# An antibody Fv against the strand and turn of a FeoA protein

The binder covers a compact surface on a FeoA family protein from Methanococcales, where a strand runs through a glycine-rich turn into a helix. A hydrophobic patch lies on one side of the turn, and several basic side chains lie on the other.

Target sequence: MESILSKNPGSYTVLEVNGGVCRKFYELGIIPGCKITLLNKSRGPLLVRIGNCKIAIGRGMADKIMVK

Starting Fv: VH: EVQLVQSGAEVKKPGASVKVSCKASGYTFTHSSFHWVRQAPGQGLEWIGYIGPLAGRTTYARKFQGRVTMTADTSTSTVYMELSSLRSEDTAVYYCARNPYYGKPLFSYWGQGTLVTVSS VL: DVQVTQSPSSLSASVGDRVTITCRSSQSIDEDDDGYSLSWYLHKPGKAPQLLIYEITKRASGVPDRFSGSGSGTDFTLTISSLQPEDFATYYCQQEYDNIWTFGQGTKVEIK

All structures and outcomes here are computed, not measured, with each effect judged by comparing predicted interfaces. Binder residues carry HC or LC for the heavy or light chain, and unprefixed residues belong to the target. Numbering runs sequentially along each chain, without an antibody scheme.

In the starting design, which is the first lead, the heavy chain covers Leu15 and Pro32 and reaches Arg23 and Tyr26 on the helix. The light chain extends toward Met61 and Lys64, and both chains meet over the turn of Asn18, Gly19 and Gly20.

## The two flanks, at Pro32 and Lys64

HC His31→Arg is predicted to be harmful. The histidine, in CDR-H1, rests against Pro32, whereas the arginine variant cannot be placed reliably on the target. A compact ring may suit the face of a proline better than a long charged chain does, though there are no new contacts to check this against. The starting design remains the lead.

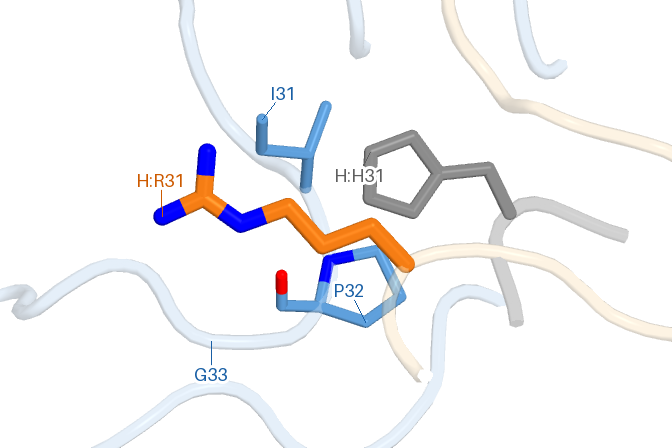
HC His31→Arg beside Ile31, Pro32 and Gly33, with the old side chain in gray, the new one in orange and target residues in blue. Only one of the repeated predictions is pictured each time, with dashes for its possible hydrogen bonds; a bond that most other predictions lack is treated as absent in the text.

LC Asp98→Ser, in CDR-L3, is predicted to be helpful. The aspartate sits close to the like charge of Asp63, while the neutral serine only grazes Lys64. Elsewhere LC Glu31 gains a salt bridge to Lys64 and HC Arg57 meets Met66, although HC Tyr50 loses its hydrogen bond to Glu16. Relief of repulsion in this particular pose is a plausible reason, and the variant becomes the current lead.

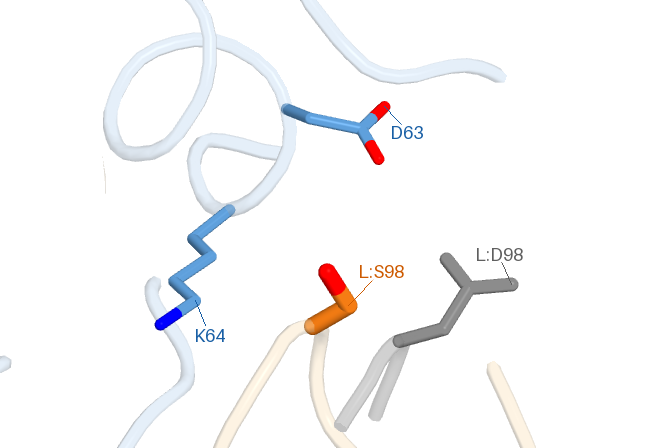
LC Asp98→Ser with the target's Asp63 and Lys64.

In CDR-H2, the prediction for HC Ala55→Met is harmful. Alanine nestles among Met1, Leu15, Glu16 and Met66, and methionine keeps only Met1 and Leu15. Across the interface, the LC Glu31 bridge to Lys64 disappears, as does a hydrogen bond from LC Asp32 to the Gly60 backbone. The longer side chain probably does not fit this niche, so alanine stays.

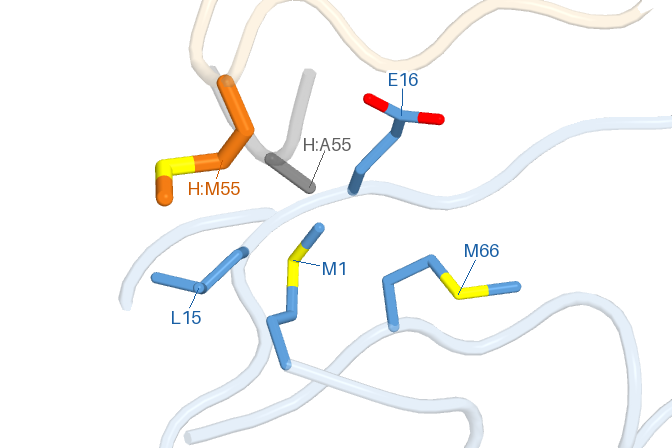
HC Ala55→Met among Met1, Leu15, Glu16 and Met66.

The CDR-L1 swap LC Gly35→Asp is predicted to be harmful and is not kept. Glycine has no persistent partner, and the aspartate forms a salt bridge with Lys64. However, LC Glu31 loses its own bridge to that lysine, LC Asp32 lets go of Gly60, and HC Ala55 leaves Leu15. In this background the new acid seems to trade one ion pair for another at the cost of other contacts.

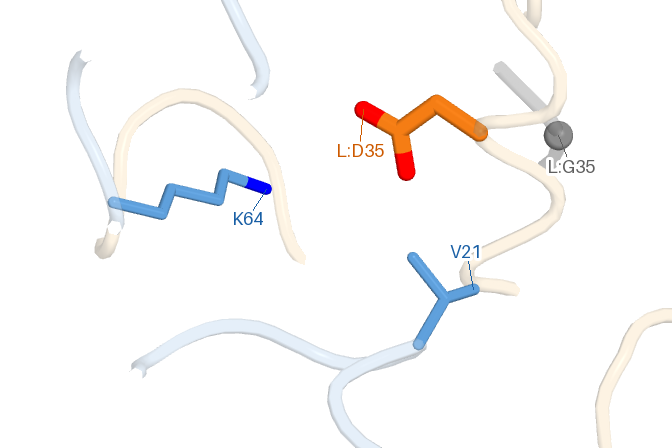
LC Gly35→Asp with Val21 and Lys64.

A variant carrying HC Thr30→Val, in CDR-H1, is predicted to be very harmful. Threonine merely brushes Leu15 and Pro32, and valine brushes Pro32 alone. HC Tyr101 loses Glu16, while HC Leu54 gains Pro32 and LC Asn99 gains Asn18. These modest changes do not explain so large a penalty. The current lead keeps its threonine.

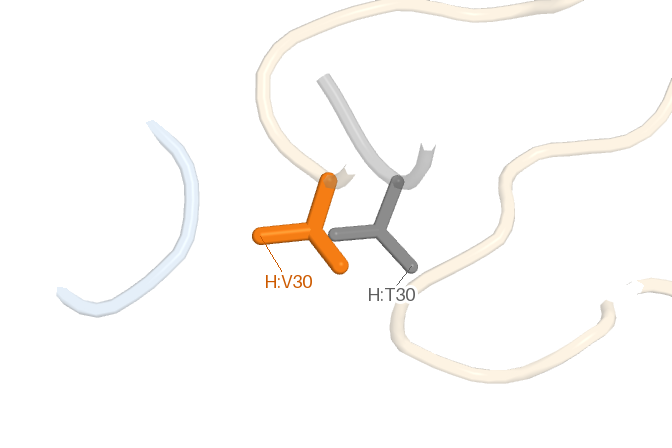
HC Thr30→Val, with no target residue near enough to be drawn.

## CDR-H3 and the target helix

HC Gly103→Leu is predicted to be strongly harmful. The glycine hydrogen-bonds to Arg23 through its backbone, and with leucine no dependable complex emerges. Glycine permits backbone angles and close approaches that other residues resist, so the loop may need it to present that bond. The swap is dropped.

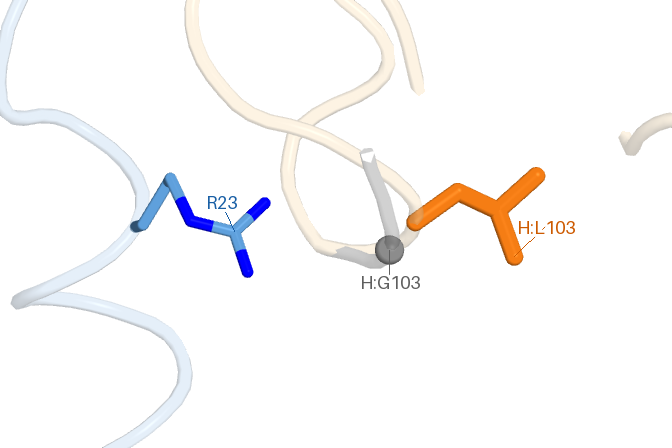
HC Gly103→Leu near Arg23, with the variant laid onto the earlier design's pose.

Two residues away, HC Tyr101→Ser comes out as harmful in the prediction. The tyrosine lies across Glu16, Val17 and Pro32, while serine holds no lasting contact. HC Tyr102 picks up Ile31 and Pro32, and HC Arg57 pairs with Asp63, but HC Ala55 loses Leu15 and LC Trp101 loses Gly20. The rearrangement apparently cannot replace a ring that spans the strand and the neighboring loop, and the current lead stands.

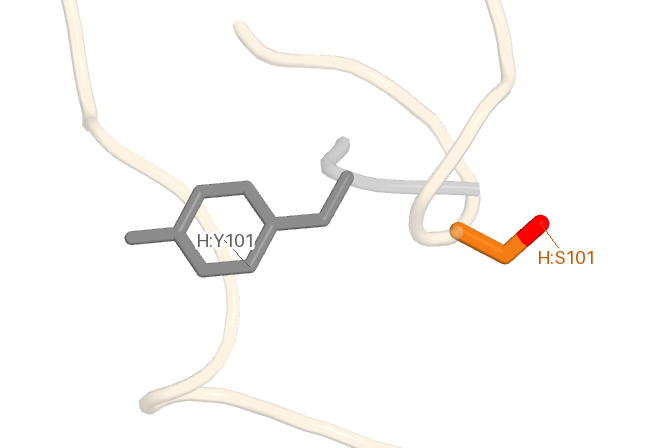
HC Tyr101→Ser, with the old binder laid onto the new pose and no target residue near enough to be drawn.

Together, HC Tyr101→Phe/LC Glu96→Asp/LC Ser98→Ala are predicted to be harmful. The pose shifts, and the phenylalanine lies against Tyr26, away from the tyrosine's former partners. LC Glu96 touches Gly19, bonds to the Gly20 backbone and pairs with Lys64, whereas the shorter aspartate only rests on Gly20. At LC position 98, a faint contact with Lys64 gives way to one with Asn18. No single swap can be blamed, and none is carried forward.

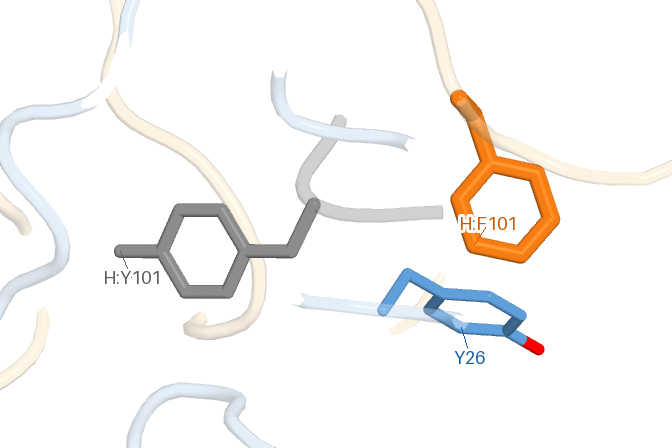
HC Tyr101→Phe with Tyr26, the old binder laid onto the new pose.

## Along the strand and into the turn

HC Arg57→Tyr, in CDR-H2, is predicted to be very harmful. Arginine donates a hydrogen bond to the Asp63 backbone and leans on Met66. Tyrosine contacts Met1 and Met66 but lacks that bond, and the light chain's links from LC Glu31 to Lys64 and LC Asp32 to Gly60 also go. This suggests that a flexible hydrogen-bond donor is worth more here than aromatic surface, and arginine is retained.

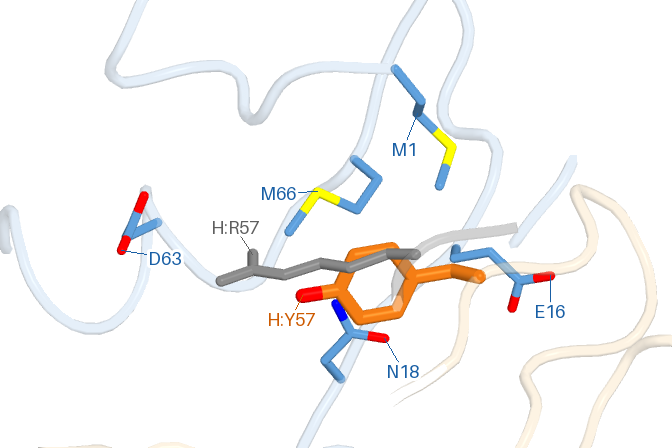
HC Arg57→Tyr with Met1, Glu16, Asn18, Asp63 and Met66.

The combination HC Ser33→His/LC Gly35→Asp/LC Ser98→Asp is predicted to be helpful and becomes the current lead. In CDR-H1, a serine that hardly reaches Asn18 gives way to a histidine that hydrogen-bonds to the Val17 backbone. LC Asp35 lies against Lys64 and forms a salt bridge where glycine offered nothing, while the restored LC Asp98 loses the serine's faint touch on Lys64. The binder also shifts, so that HC His31 gains Ile31 and a bond to the Pro32 backbone, and HC Leu54 gains Pro32. Among the losses is the bond from HC Asn99 to Gly19.

Each aspartate was the poorer choice when compared singly in an earlier background. The histidine and the altered pose may give them a better setting, but this variant cannot divide the credit among its swaps.

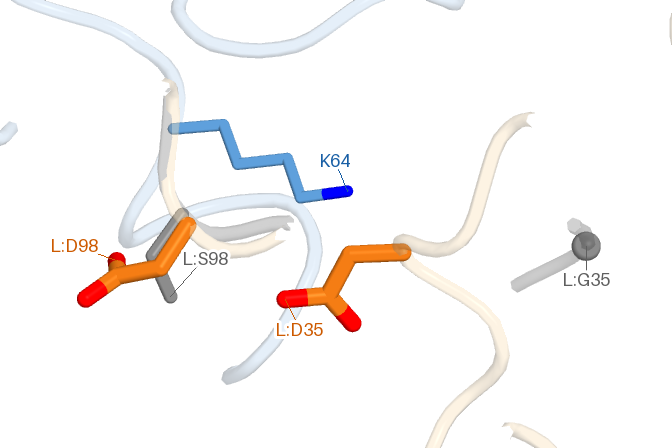
LC Gly35→Asp/LC Ser98→Asp with Lys64, the old binder laid onto the new pose.

Against this lead, HC Gly52→Ser/HC Lys104→Ser/LC Trp101→Leu is predicted to be severely harmful. HC Gly52 in CDR-H2 and HC Lys104 in CDR-H3 only skim Glu16 and Arg23, respectively, while LC Trp101 in CDR-L3 covers Gly20. The variant has no trustworthy placement and is set aside. Losing a flat ring over the glycine turn is one possible cause, but either serine could also disturb its loop.

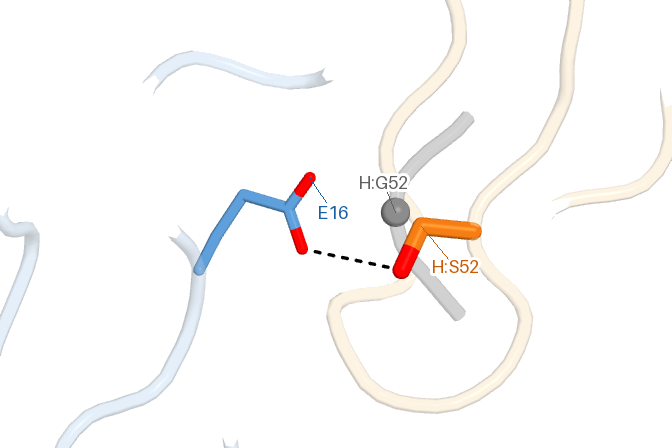
HC Gly52→Ser beside Glu16.

## The Leu15 and Pro32 patch and the adjoining helix

On its own, HC Leu54→Thr is predicted to be very harmful. This CDR-H2 leucine spans Leu15 and Pro32, and with threonine the binder's position becomes uncertain. A shorter, partly polar side chain probably cannot cover both hydrophobic residues. Leucine stays in the current lead.

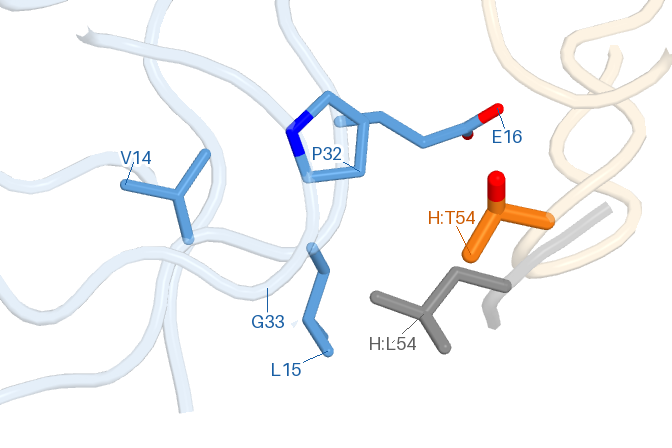
HC Leu54→Thr with Val14, Leu15, Glu16, Pro32 and Gly33.

For HC Pro105→Met, in CDR-H3, the predicted effect is strongly harmful. Proline has only a light contact with Arg23, and methionine finds no stable partner. Despite some gains elsewhere, HC Gly103 loses its backbone bond to Arg23, and HC His31 loses both Ile31 and its bond to Pro32. The proline is kept, and its likely role is to shape the loop so that other residues can engage.

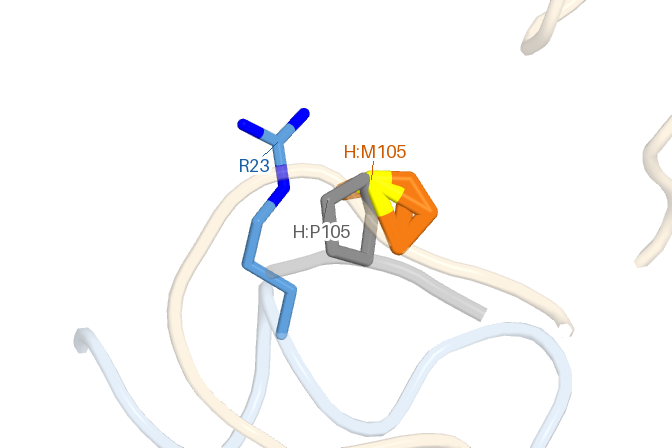
HC Pro105→Met beside Arg23.

HC Tyr101→Ser/HC Tyr102→Trp/LC Trp101→Tyr is predicted to be highly harmful. In the current lead, HC Tyr101 bonds to the Val17 backbone and sits among Val17, Cys22, Ile31 and Pro32. HC Tyr102 lies against Tyr26, and LC Trp101 against Gly20. With all three changed, no reliable pose is found and the variant is discarded. The serine was already unfavorable alone and probably contributes, but the effects of the two aromatic exchanges cannot be separated out.

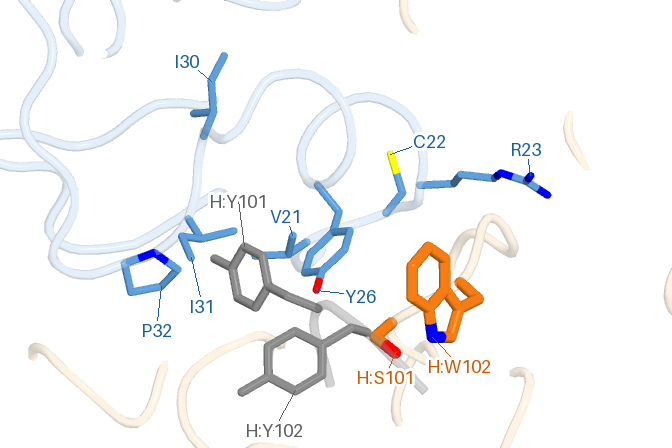
HC Tyr101→Ser/HC Tyr102→Trp with target residues including Cys22, Tyr26, Ile31 and Pro32.

The swaps HC Leu54→Arg/HC Arg57→Glu/LC Asn99→His are together predicted to be very harmful. They remove the leucine over Leu15 and Pro32, along with an arginine that now touches Met1, pairs with Glu16 and bonds to Asn18. They also remove a CDR-L3 asparagine that bonds to Asn18 and the Gly19 backbone. A charge on the hydrophobic patch, an acid facing Glu16 and lost bonds at the turn could each hurt, but the modelled complex is too uncertain to say which does. The current lead is unchanged.

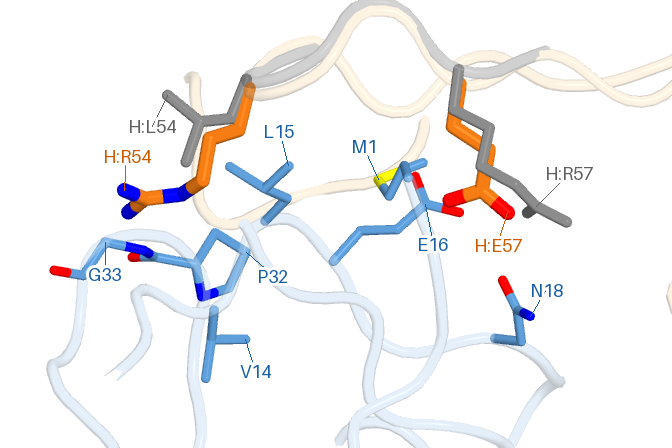
HC Leu54→Arg/HC Arg57→Glu near Met1, Leu15, Glu16, Asn18 and Pro32, with the variant laid onto the earlier design's pose.

## CDR-L3 over the glycine turn

LC Glu96→His is predicted to be very helpful and is carried forward. By this stage the glutamate touches Gly19 but no longer pairs with Lys64, and the histidine settles against Gly20. HC His33 also gains contacts with Glu16 and Gly19, and HC Tyr50 recovers its hydrogen bond to Glu16. An unpaired carboxylate is costly to bury, so a flat, largely neutral ring may let both chains close more snugly around the turn.

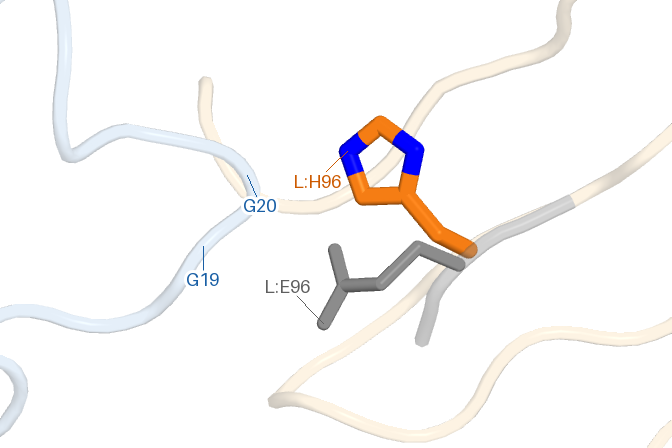
LC Glu96→His with Gly19 and Gly20.

## The interface as a whole

This variant is the best design overall, with a predicted interface far better than that of the starting Fv. It differs from the start by HC Ser33→His/LC Gly35→Asp/LC Glu96→His, since LC position 98 has returned to aspartate.

Final Fv: VH: EVQLVQSGAEVKKPGASVKVSCKASGYTFTHSHFHWVRQAPGQGLEWIGYIGPLAGRTTYARKFQGRVTMTADTSTSTVYMELSSLRSEDTAVYYCARNPYYGKPLFSYWGQGTLVTVSS VL: DVQVTQSPSSLSASVGDRVTITCRSSQSIDEDDDDYSLSWYLHKPGKAPQLLIYEITKRASGVPDRFSGSGSGTDFTLTISSLQPEDFATYYCQQHYDNIWTFGQGTKVEIK

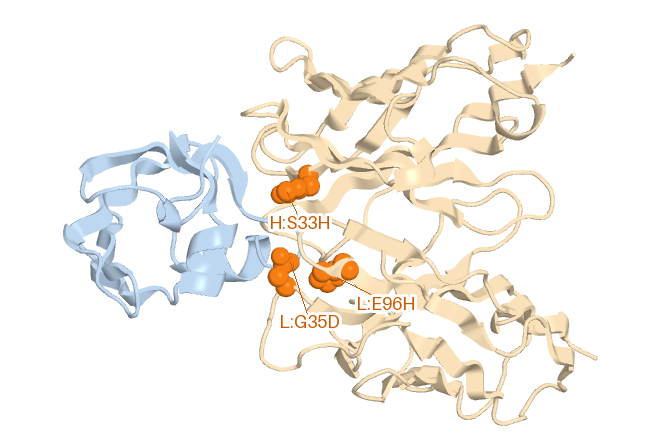
The whole final complex, with the target in pale blue, the binder in pale orange and the side chains that differ from the start as orange spheres.

At the center of the site, the predictions favor flat rings over the glycine turn and hydrogen bonds to exposed backbone. HC His33, LC His96 and LC Trp101 cover Gly19 and Gly20. HC His33 and HC Tyr101 bond to the Val17 backbone, and HC Asn99 and LC Asn99 to that of Gly19. Among these positions, single swaps directly support the histidine at LC 96 and the large ring at HC 101.

On the hydrophobic flank, they favor leucine at HC 54 across Leu15 and Pro32, a small alanine at HC 55, and histidine at HC 31 against Pro32, with HC Tyr102 covering Tyr26. Charges appear most useful where the pose gives them a partner. In the final model HC Arg57 pairs with Glu16, LC Asp35 and LC Asp98 with Lys64, and LC Asp34 and LC Glu55 with Lys24.

The predictions argue against bulk at HC 55, short polar side chains at HC 54 or HC 101, arginine at HC 31 and tyrosine at HC 57. They also disfavor an acid left unpaired against the turn or close to Asp63, so each charge needs a fresh look whenever the pose moves. They favor keeping HC Thr30, HC Gly103 and HC Pro105, which touch the target only modestly but may hold the loops in the shape this surface requires.